Student: The target is a DciA family protein from Streptomycetaceae: MSLRTPEWFAPLDRWWLPAVGQDLARNVTPLGLDGQDRLHLTCSTRVWQIQTRLLEQPLTTRVNRCTPQTVAGIVAHVAGQR

The starting nanobody, numbered sequentially along its chain, is: QVQLVQSGGGLVQAGGSLRLSCAASVRISEFSNNGWYRQAPGKQRELVADILEDDGMFYADSGKGRFTISRDNAKNTVYLQMNRLKPEDTAVYYCHAYINGHGNLWAWGQGTQVTVSS

This is the structural model for those sequences.
Amino acid sequence: MSLRTPEWFAPLDRWWLPAVGQDLARNVTPLGLDGQDRLHLTCSTRVWQIQTRLLEQPLTTRVNRCTPQTVAGIVAHVAGQR
Amino acid sequence: QVQLVQSGGGLVQAGGSLRLSCAASVRISEFSNNGWYRQAPGKQRELVADILEDDGMFYADSGKGRFTISRDNAKNTVYLQMNRLKPEDTAVYYCHAYINGHGNLWAWGQGTQVTVSS
Repeated sequence: MSLRTPEWFAPLDRWWLPAVGQDLARNVTPLGLDGQDRLHLTCSTRVWQIQTRLLEQPLTTRVNRCTPQTVAGIVAHVAGQR
Repeated sequence: QVQLVQSGGGLVQAGGSLRLSCAASVRISEFSNNGWYRQAPGKQRELVADILEDDGMFYADSGKGRFTISRDNAKNTVYLQMNRLKPEDTAVYYCHAYINGHGNLWAWGQGTQVTVSS
């Protein structure tokens, strides 16, 4: 899997935080875009991964209000074993 | 503001190893995650590895099995150990950090060149 970051991606405080709010942003961080322009996210816990997957469409919509490029969807990961 | 200062890198032969370091101006235990990205000429910046506050780790496929992200809270430093380097790993490597609760800041290191010769 190869994840890339366009120029607009790096300032997360300008698009990610407004799109998802502090509570989610504290636990879910974007990593980059895949070849299908889906936004890959890393979640601090499995509970946050499940919540993020349940909210896929509203999160995608909120992100797209805040980004200059249309994100096609999200892919939520939990980081490796503790 | 959070500052990340990188060290390590340089020229190495294929098959060799390098360890990149990223020292932070705040305690790294305050970061929600730290990561390494890289950018080869003419390409977009891409994720290499990411480490969460609880030491959960994510690796891009390009370096999986060869690269290890880690951190040392006592030295306030995040590392990328790169083994079995290939010419395709040639790029500028950037560390990054995300701090929620300090104004939700991303910080990027200055970049370090890694050049792998055949």

Tutor: All structures here, and all verdicts on whether binding rises, falls or holds, are computed rather than measured.

Student: Does Asn33→Met/Phe58→Ile in the binder leave binding intact?

Tutor: No, it is predicted to impair binding. Asn33 in CDR1 hydrogen-bonds to the target's Thr29, while Phe58 in CDR2 rests against its Met1, Leu3, Leu31 and His77. The variant has no reliable pose, so either the lost amide or the lost ring could be responsible.

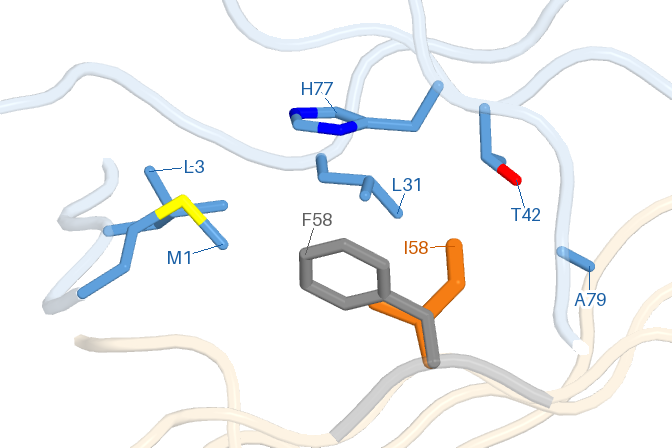
Phe58→Ile overlaid on the earlier pose near target Leu3, Leu31 and His77, with the old side chain gray, the new orange and the target blue. Here and below, any dashes link polar atoms that lie close in one sampled model; only those that persist from model to model count as bonds in the text.

Student: Does Asn33→Asp/Gly56→Arg outperform the running best?

Tutor: No, it is predicted to underperform badly. Position 33 gains a charge, and CDR2's Gly56, which only grazes target Ala79 and Gly80, gains both charge and bulk. Crowding is possible, but there is no dependable pose to show it.

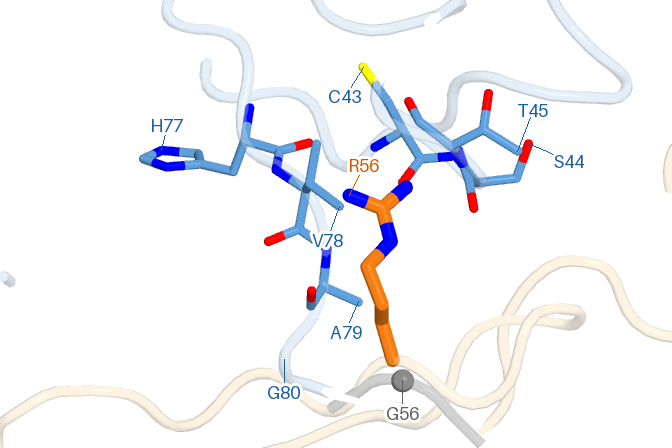
Gly56→Arg overlaid on the earlier pose near target Ala79 and Gly80.

Student: How does binding shift, if at all, with Asn100→Thr/Asn104→Lys?

Tutor: It isn't predicted to shift appreciably. In CDR3, Thr100 still touches target Arg26 but loses Asn100's hydrogen bond to the Gln22 backbone, and Lys104 gives up the contact with target Leu17. Neither asparagine seems essential. The starting design remains the running best.

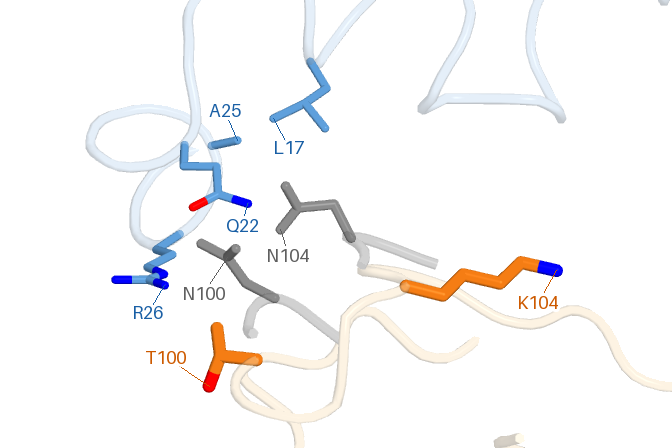
Asn100→Thr/Asn104→Lys beside target Leu17, Gln22 and Arg26.

Student: Should Leu52→Glu/Met57→Thr bind worse than the running best?

Tutor: No, it should bind about the same, so it isn't kept. In CDR2, Glu52 retains leucine's contact with target Ala79 and adds a hydrogen bond to Thr42, while position 57 loses its backbone bond to target Gly80. Gain and loss may cancel.

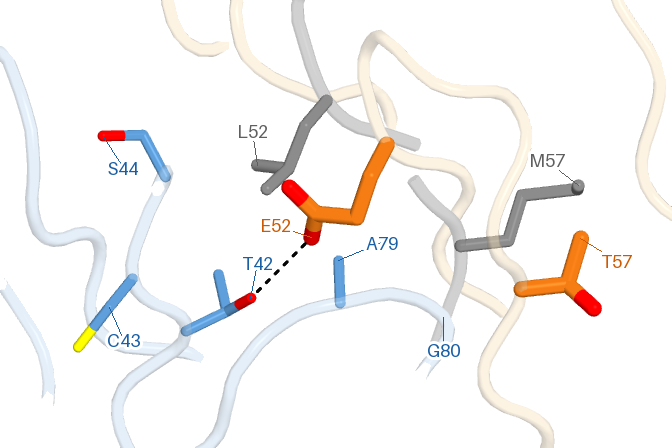
Leu52→Glu/Met57→Thr beside target Thr42, Ala79 and Gly80.

Student: Can Asn33→Ser/Trp106→Leu out-bind the running best?

Tutor: No, it is predicted to fall far short. Both side chains shrink: the one bonded to target Thr29, and the CDR3 ring lying on target Leu12. With no trustworthy pose, the contacts can't tell us which matters.

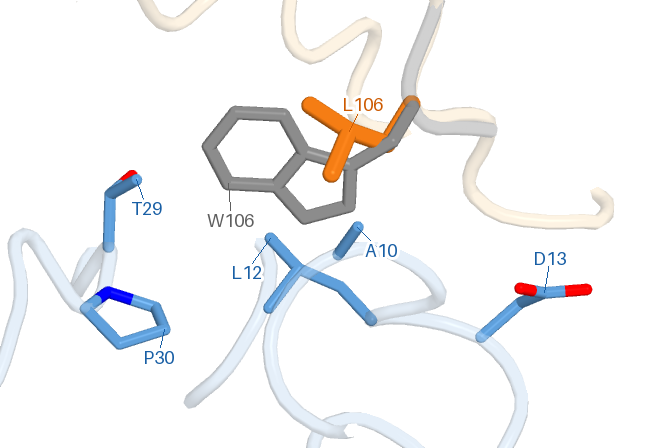
Trp106→Leu near target Leu12, Asp13 and Thr29.

Student: Does Phe58→Val alone leave binding intact?

Tutor: No, predicted binding is severely impaired, and no convincing pose emerges. Valine is hydrophobic but probably too small to span target Leu3, Leu31 and His77 as the ring does. That also fits the earlier decline in the design with Ile58.

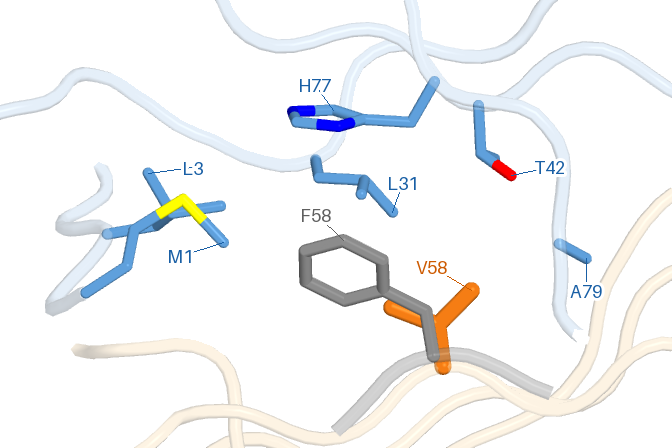
Phe58→Val overlaid on the earlier pose near target Leu3, Leu31 and His77.

Student: Does Asp50→Tyr/Leu105→His outperform the running best?

Tutor: Yes, it is predicted to outperform, and becomes the running best. CDR2's Asp50 touches target Leu31, whereas Tyr50 covers both Leu31 and Thr29. A ring plausibly suits that uncharged strand surface better than a carboxylate. CDR3's position 105 goes from no lasting contact to brushing target Asp13. Tyrosine looks the likelier cause, but the edits aren't separated.

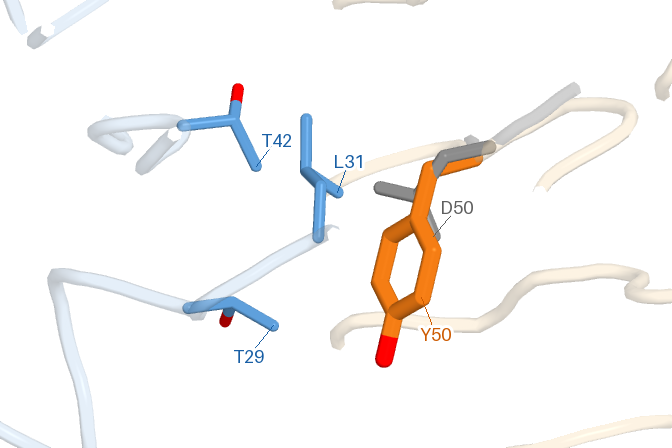
Asp50→Tyr beside target Thr29 and Leu31.

Student: How does binding shift, if at all, with Tyr98→Asn/Trp106→His?

Tutor: It shifts sharply downward in the prediction. In CDR3, Tyr98 lies against target Arg26, and Trp106 against Leu12 and Thr29. Asn98 instead hydrogen-bonds to target Thr29, and His106 to the backbone of Ala10 and Leu12. These polar contacts apparently can't replace the larger aromatic surfaces.

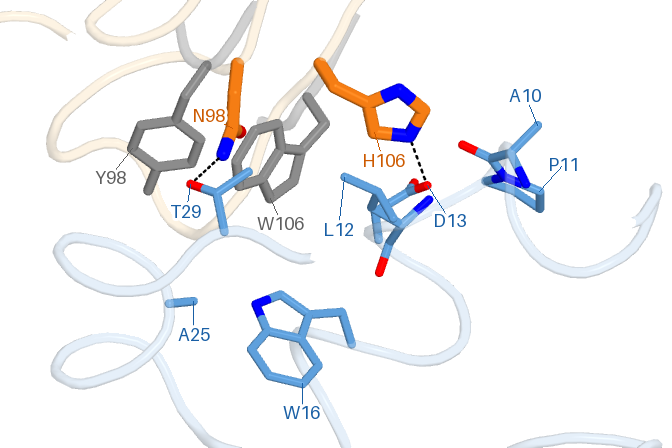
Tyr98→Asn/Trp106→His near target Ala10, Leu12 and Thr29.

Student: Should Asn33→His/Trp106→Leu bind worse than the running best?

Tutor: Yes, it should bind far worse, and its pose is uncertain. Asn33 now only skims target Arg26 and Thr29, whereas Trp106 contacts Leu12 and Thr29 and bonds through its backbone to Asp13. Suspicion falls on Leu106 again, though both designs carrying it also alter position 33.

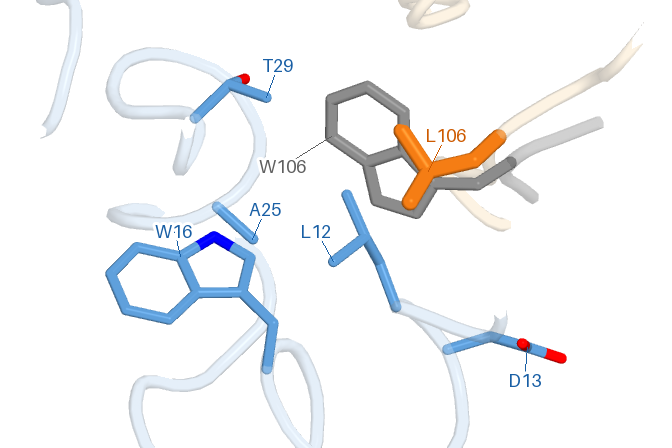
Trp106→Leu near target Leu12, Asp13 and Trp16.

Student: Can Trp106→Phe out-bind the running best?

Tutor: Yes, by a wide predicted margin, and it is carried forward. Phe106 keeps target Leu12 and the backbone bond to Asp13, leaves Thr29, and settles against Trp16 and Leu17. The compact, nonpolar ring seems to fit this helical patch better than tryptophan. Elsewhere, the binder's Glu30 and Glu53 gain salt bridges to target Arg26.

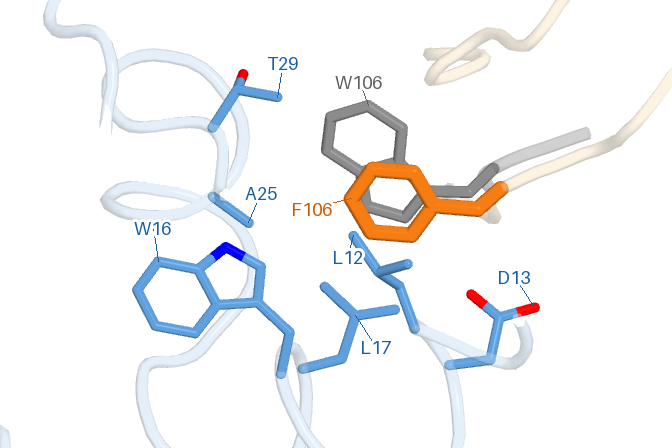
Trp106→Phe among target Leu12, Asp13, Trp16 and Leu17.

Student: Does Met57→Thr/Tyr98→Leu leave binding intact?

Tutor: No, it is predicted to impair binding. Thr57 preserves the backbone bond to target Gly80. Tyr98, however, now lies across target Leu17, Ala25 and Arg26, and Leu98 hardly reaches the last two. Losing the ring's reach is the likelier explanation.

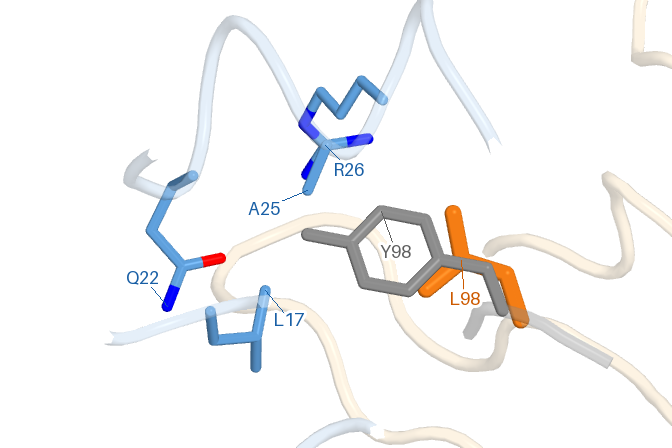
Tyr98→Leu near target Leu17, Ala25 and Arg26.

Student: Does Ser32→Phe/Met57→Thr outperform the running best?

Tutor: Yes, it is predicted to outperform, and both edits are kept. CDR1's Ser32 has no stable contact, but Phe32 leans on target Arg26, while the binder's Glu30 loses its salt bridge there. Aromatic rings often pair well with arginine. Thr57 holds the same backbone bond to target Gly80, so I suspect Phe32 helps, though it never appears alone.

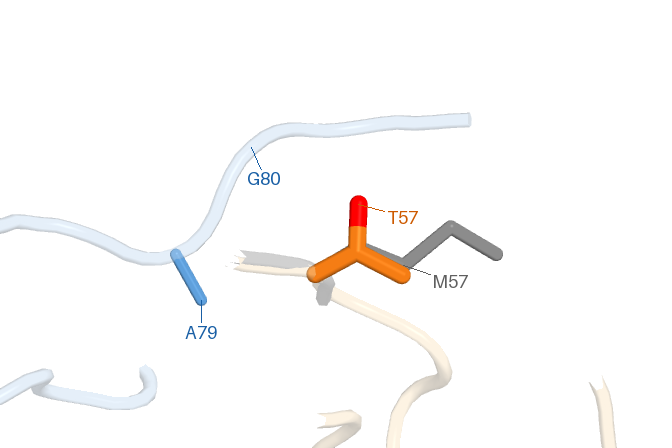
Met57→Thr beside target Ala79 and Gly80.

Student: How does binding shift, if at all, with Tyr98→Ser/Asn104→Tyr?

Tutor: It is predicted to shift steeply downward. Ser98 loses tyrosine's hold on target Leu17, Ala25 and Arg26, and its hydrogen bond to the Gln22 backbone. Tyr104 spreads over those same residues, where Asn104 meets only Gln22. Covering the patch from another position apparently doesn't compensate, though the contacts don't show why.

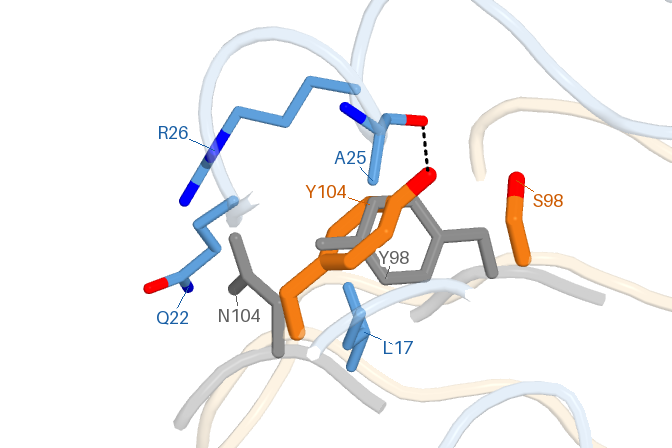
Tyr98→Ser/Asn104→Tyr beside target Leu17, Gln22, Ala25 and Arg26.

Student: Should Tyr98→Thr/Phe106→Ile bind worse than the running best?

Tutor: Yes, it should bind much worse. Two rings that share target Leu17 give way to smaller, branched side chains, and no credible pose remains. Probably the helical patch is left poorly covered, but the blame can't be divided.

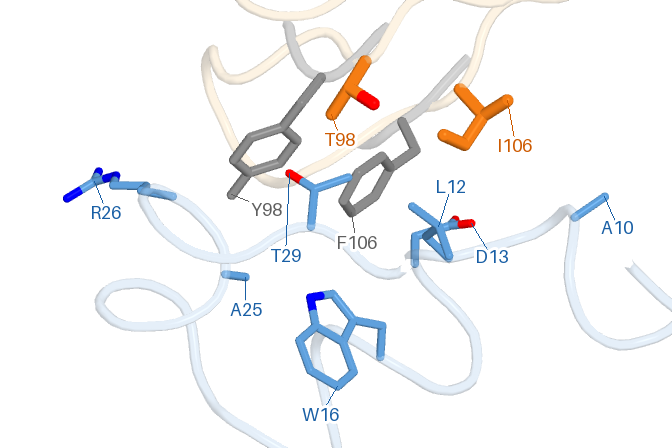
Tyr98→Thr/Phe106→Ile near target Leu12, Trp16, Ala25 and Arg26.

Student: Can Asp54→Ser/Phe106→Met out-bind the running best?

Tutor: No, it falls far short in the prediction. CDR2's position 54 just brushes target Ser44 either way. Met106 touches target Pro11 and Leu12 but loses Asp13, Trp16 and Leu17, suggesting that a flexible chain can't stand in for the flat ring.

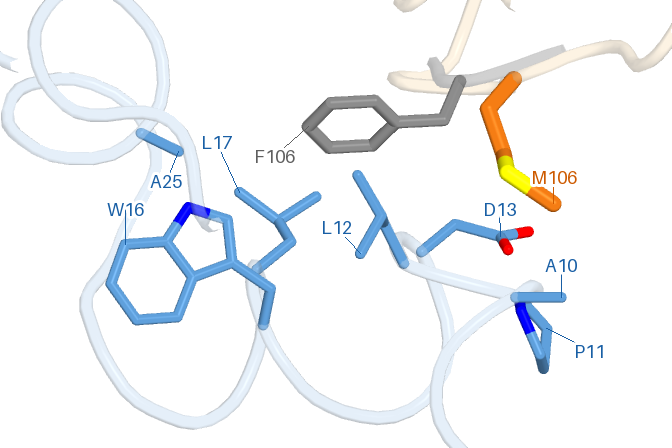
Phe106→Met near target Pro11, Leu12, Trp16 and Leu17.

Student: Does Asp54→Tyr leave binding intact?

Tutor: Yes, predicted binding is essentially untouched, and the edit isn't kept. Tyr54 rests on target Thr45, where aspartate only grazes Ser44. This seems to be the rim of the interface, where an extra ring buys little.

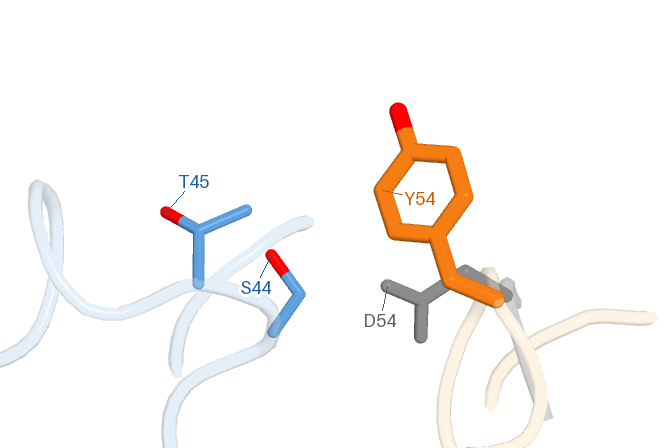
Asp54→Tyr beside target Ser44 and Thr45.

Student: Which design is best overall?

Tutor: The one carrying Ser32→Phe/Asp50→Tyr/Met57→Thr/Leu105→His/Trp106→Phe, which has a confidently modelled interface and is predicted to bind far better than the start: QVQLVQSGGGLVQAGGSLRLSCAASVRISEFFNNGWYRQAPGKQRELVAYILEDDGTFYADSGKGRFTISRDNAKNTVYLQMNRLKPEDTAVYYCHAYINGHGNHFAWGQGTQVTVSS

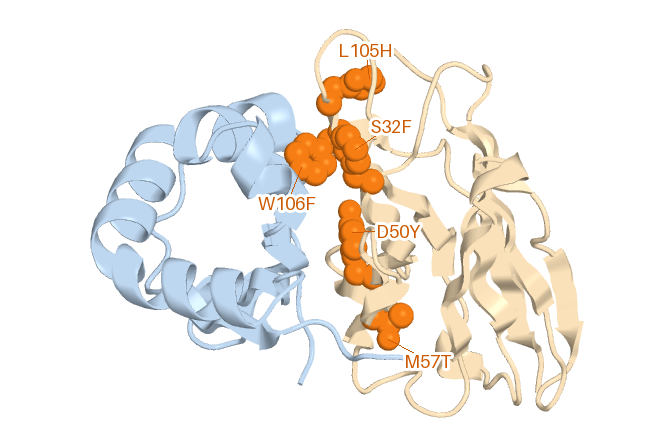
The final complex, with the target pale blue, the binder pale orange and the side chains that differ from the start as orange spheres.

Student: What does this target want from a binder?

Tutor: The predictions favor well-placed aromatic rings. Against the target's helices, they favor Phe106 on Leu12, Trp16 and Leu17, and Tyr98 on Leu17, Ala25 and Arg26. Around target Leu31, they favor Phe58 and Tyr50, and at target Arg26, Phe32 alongside the salt bridge from Glu53. The evidence is cleanest for Phe58 and Phe106, where single edits isolate the effect.

The framework contributes too, though it is never edited: the binder's Arg45 and Leu47 pair with the backbone of target Thr5 and Leu3, Tyr37 holds target Leu31, and Trp108 holds target Ala10.

Binder positions 52, 54, 57 and 100 look more tolerant, and 104 accepts lysine in one paired design. The predictions disfavor aliphatic or small polar replacements at 98 and 106, and smaller branched ones at 58. Asn33 is safest left alone, since every design replacing it fares worse, although always alongside another edit.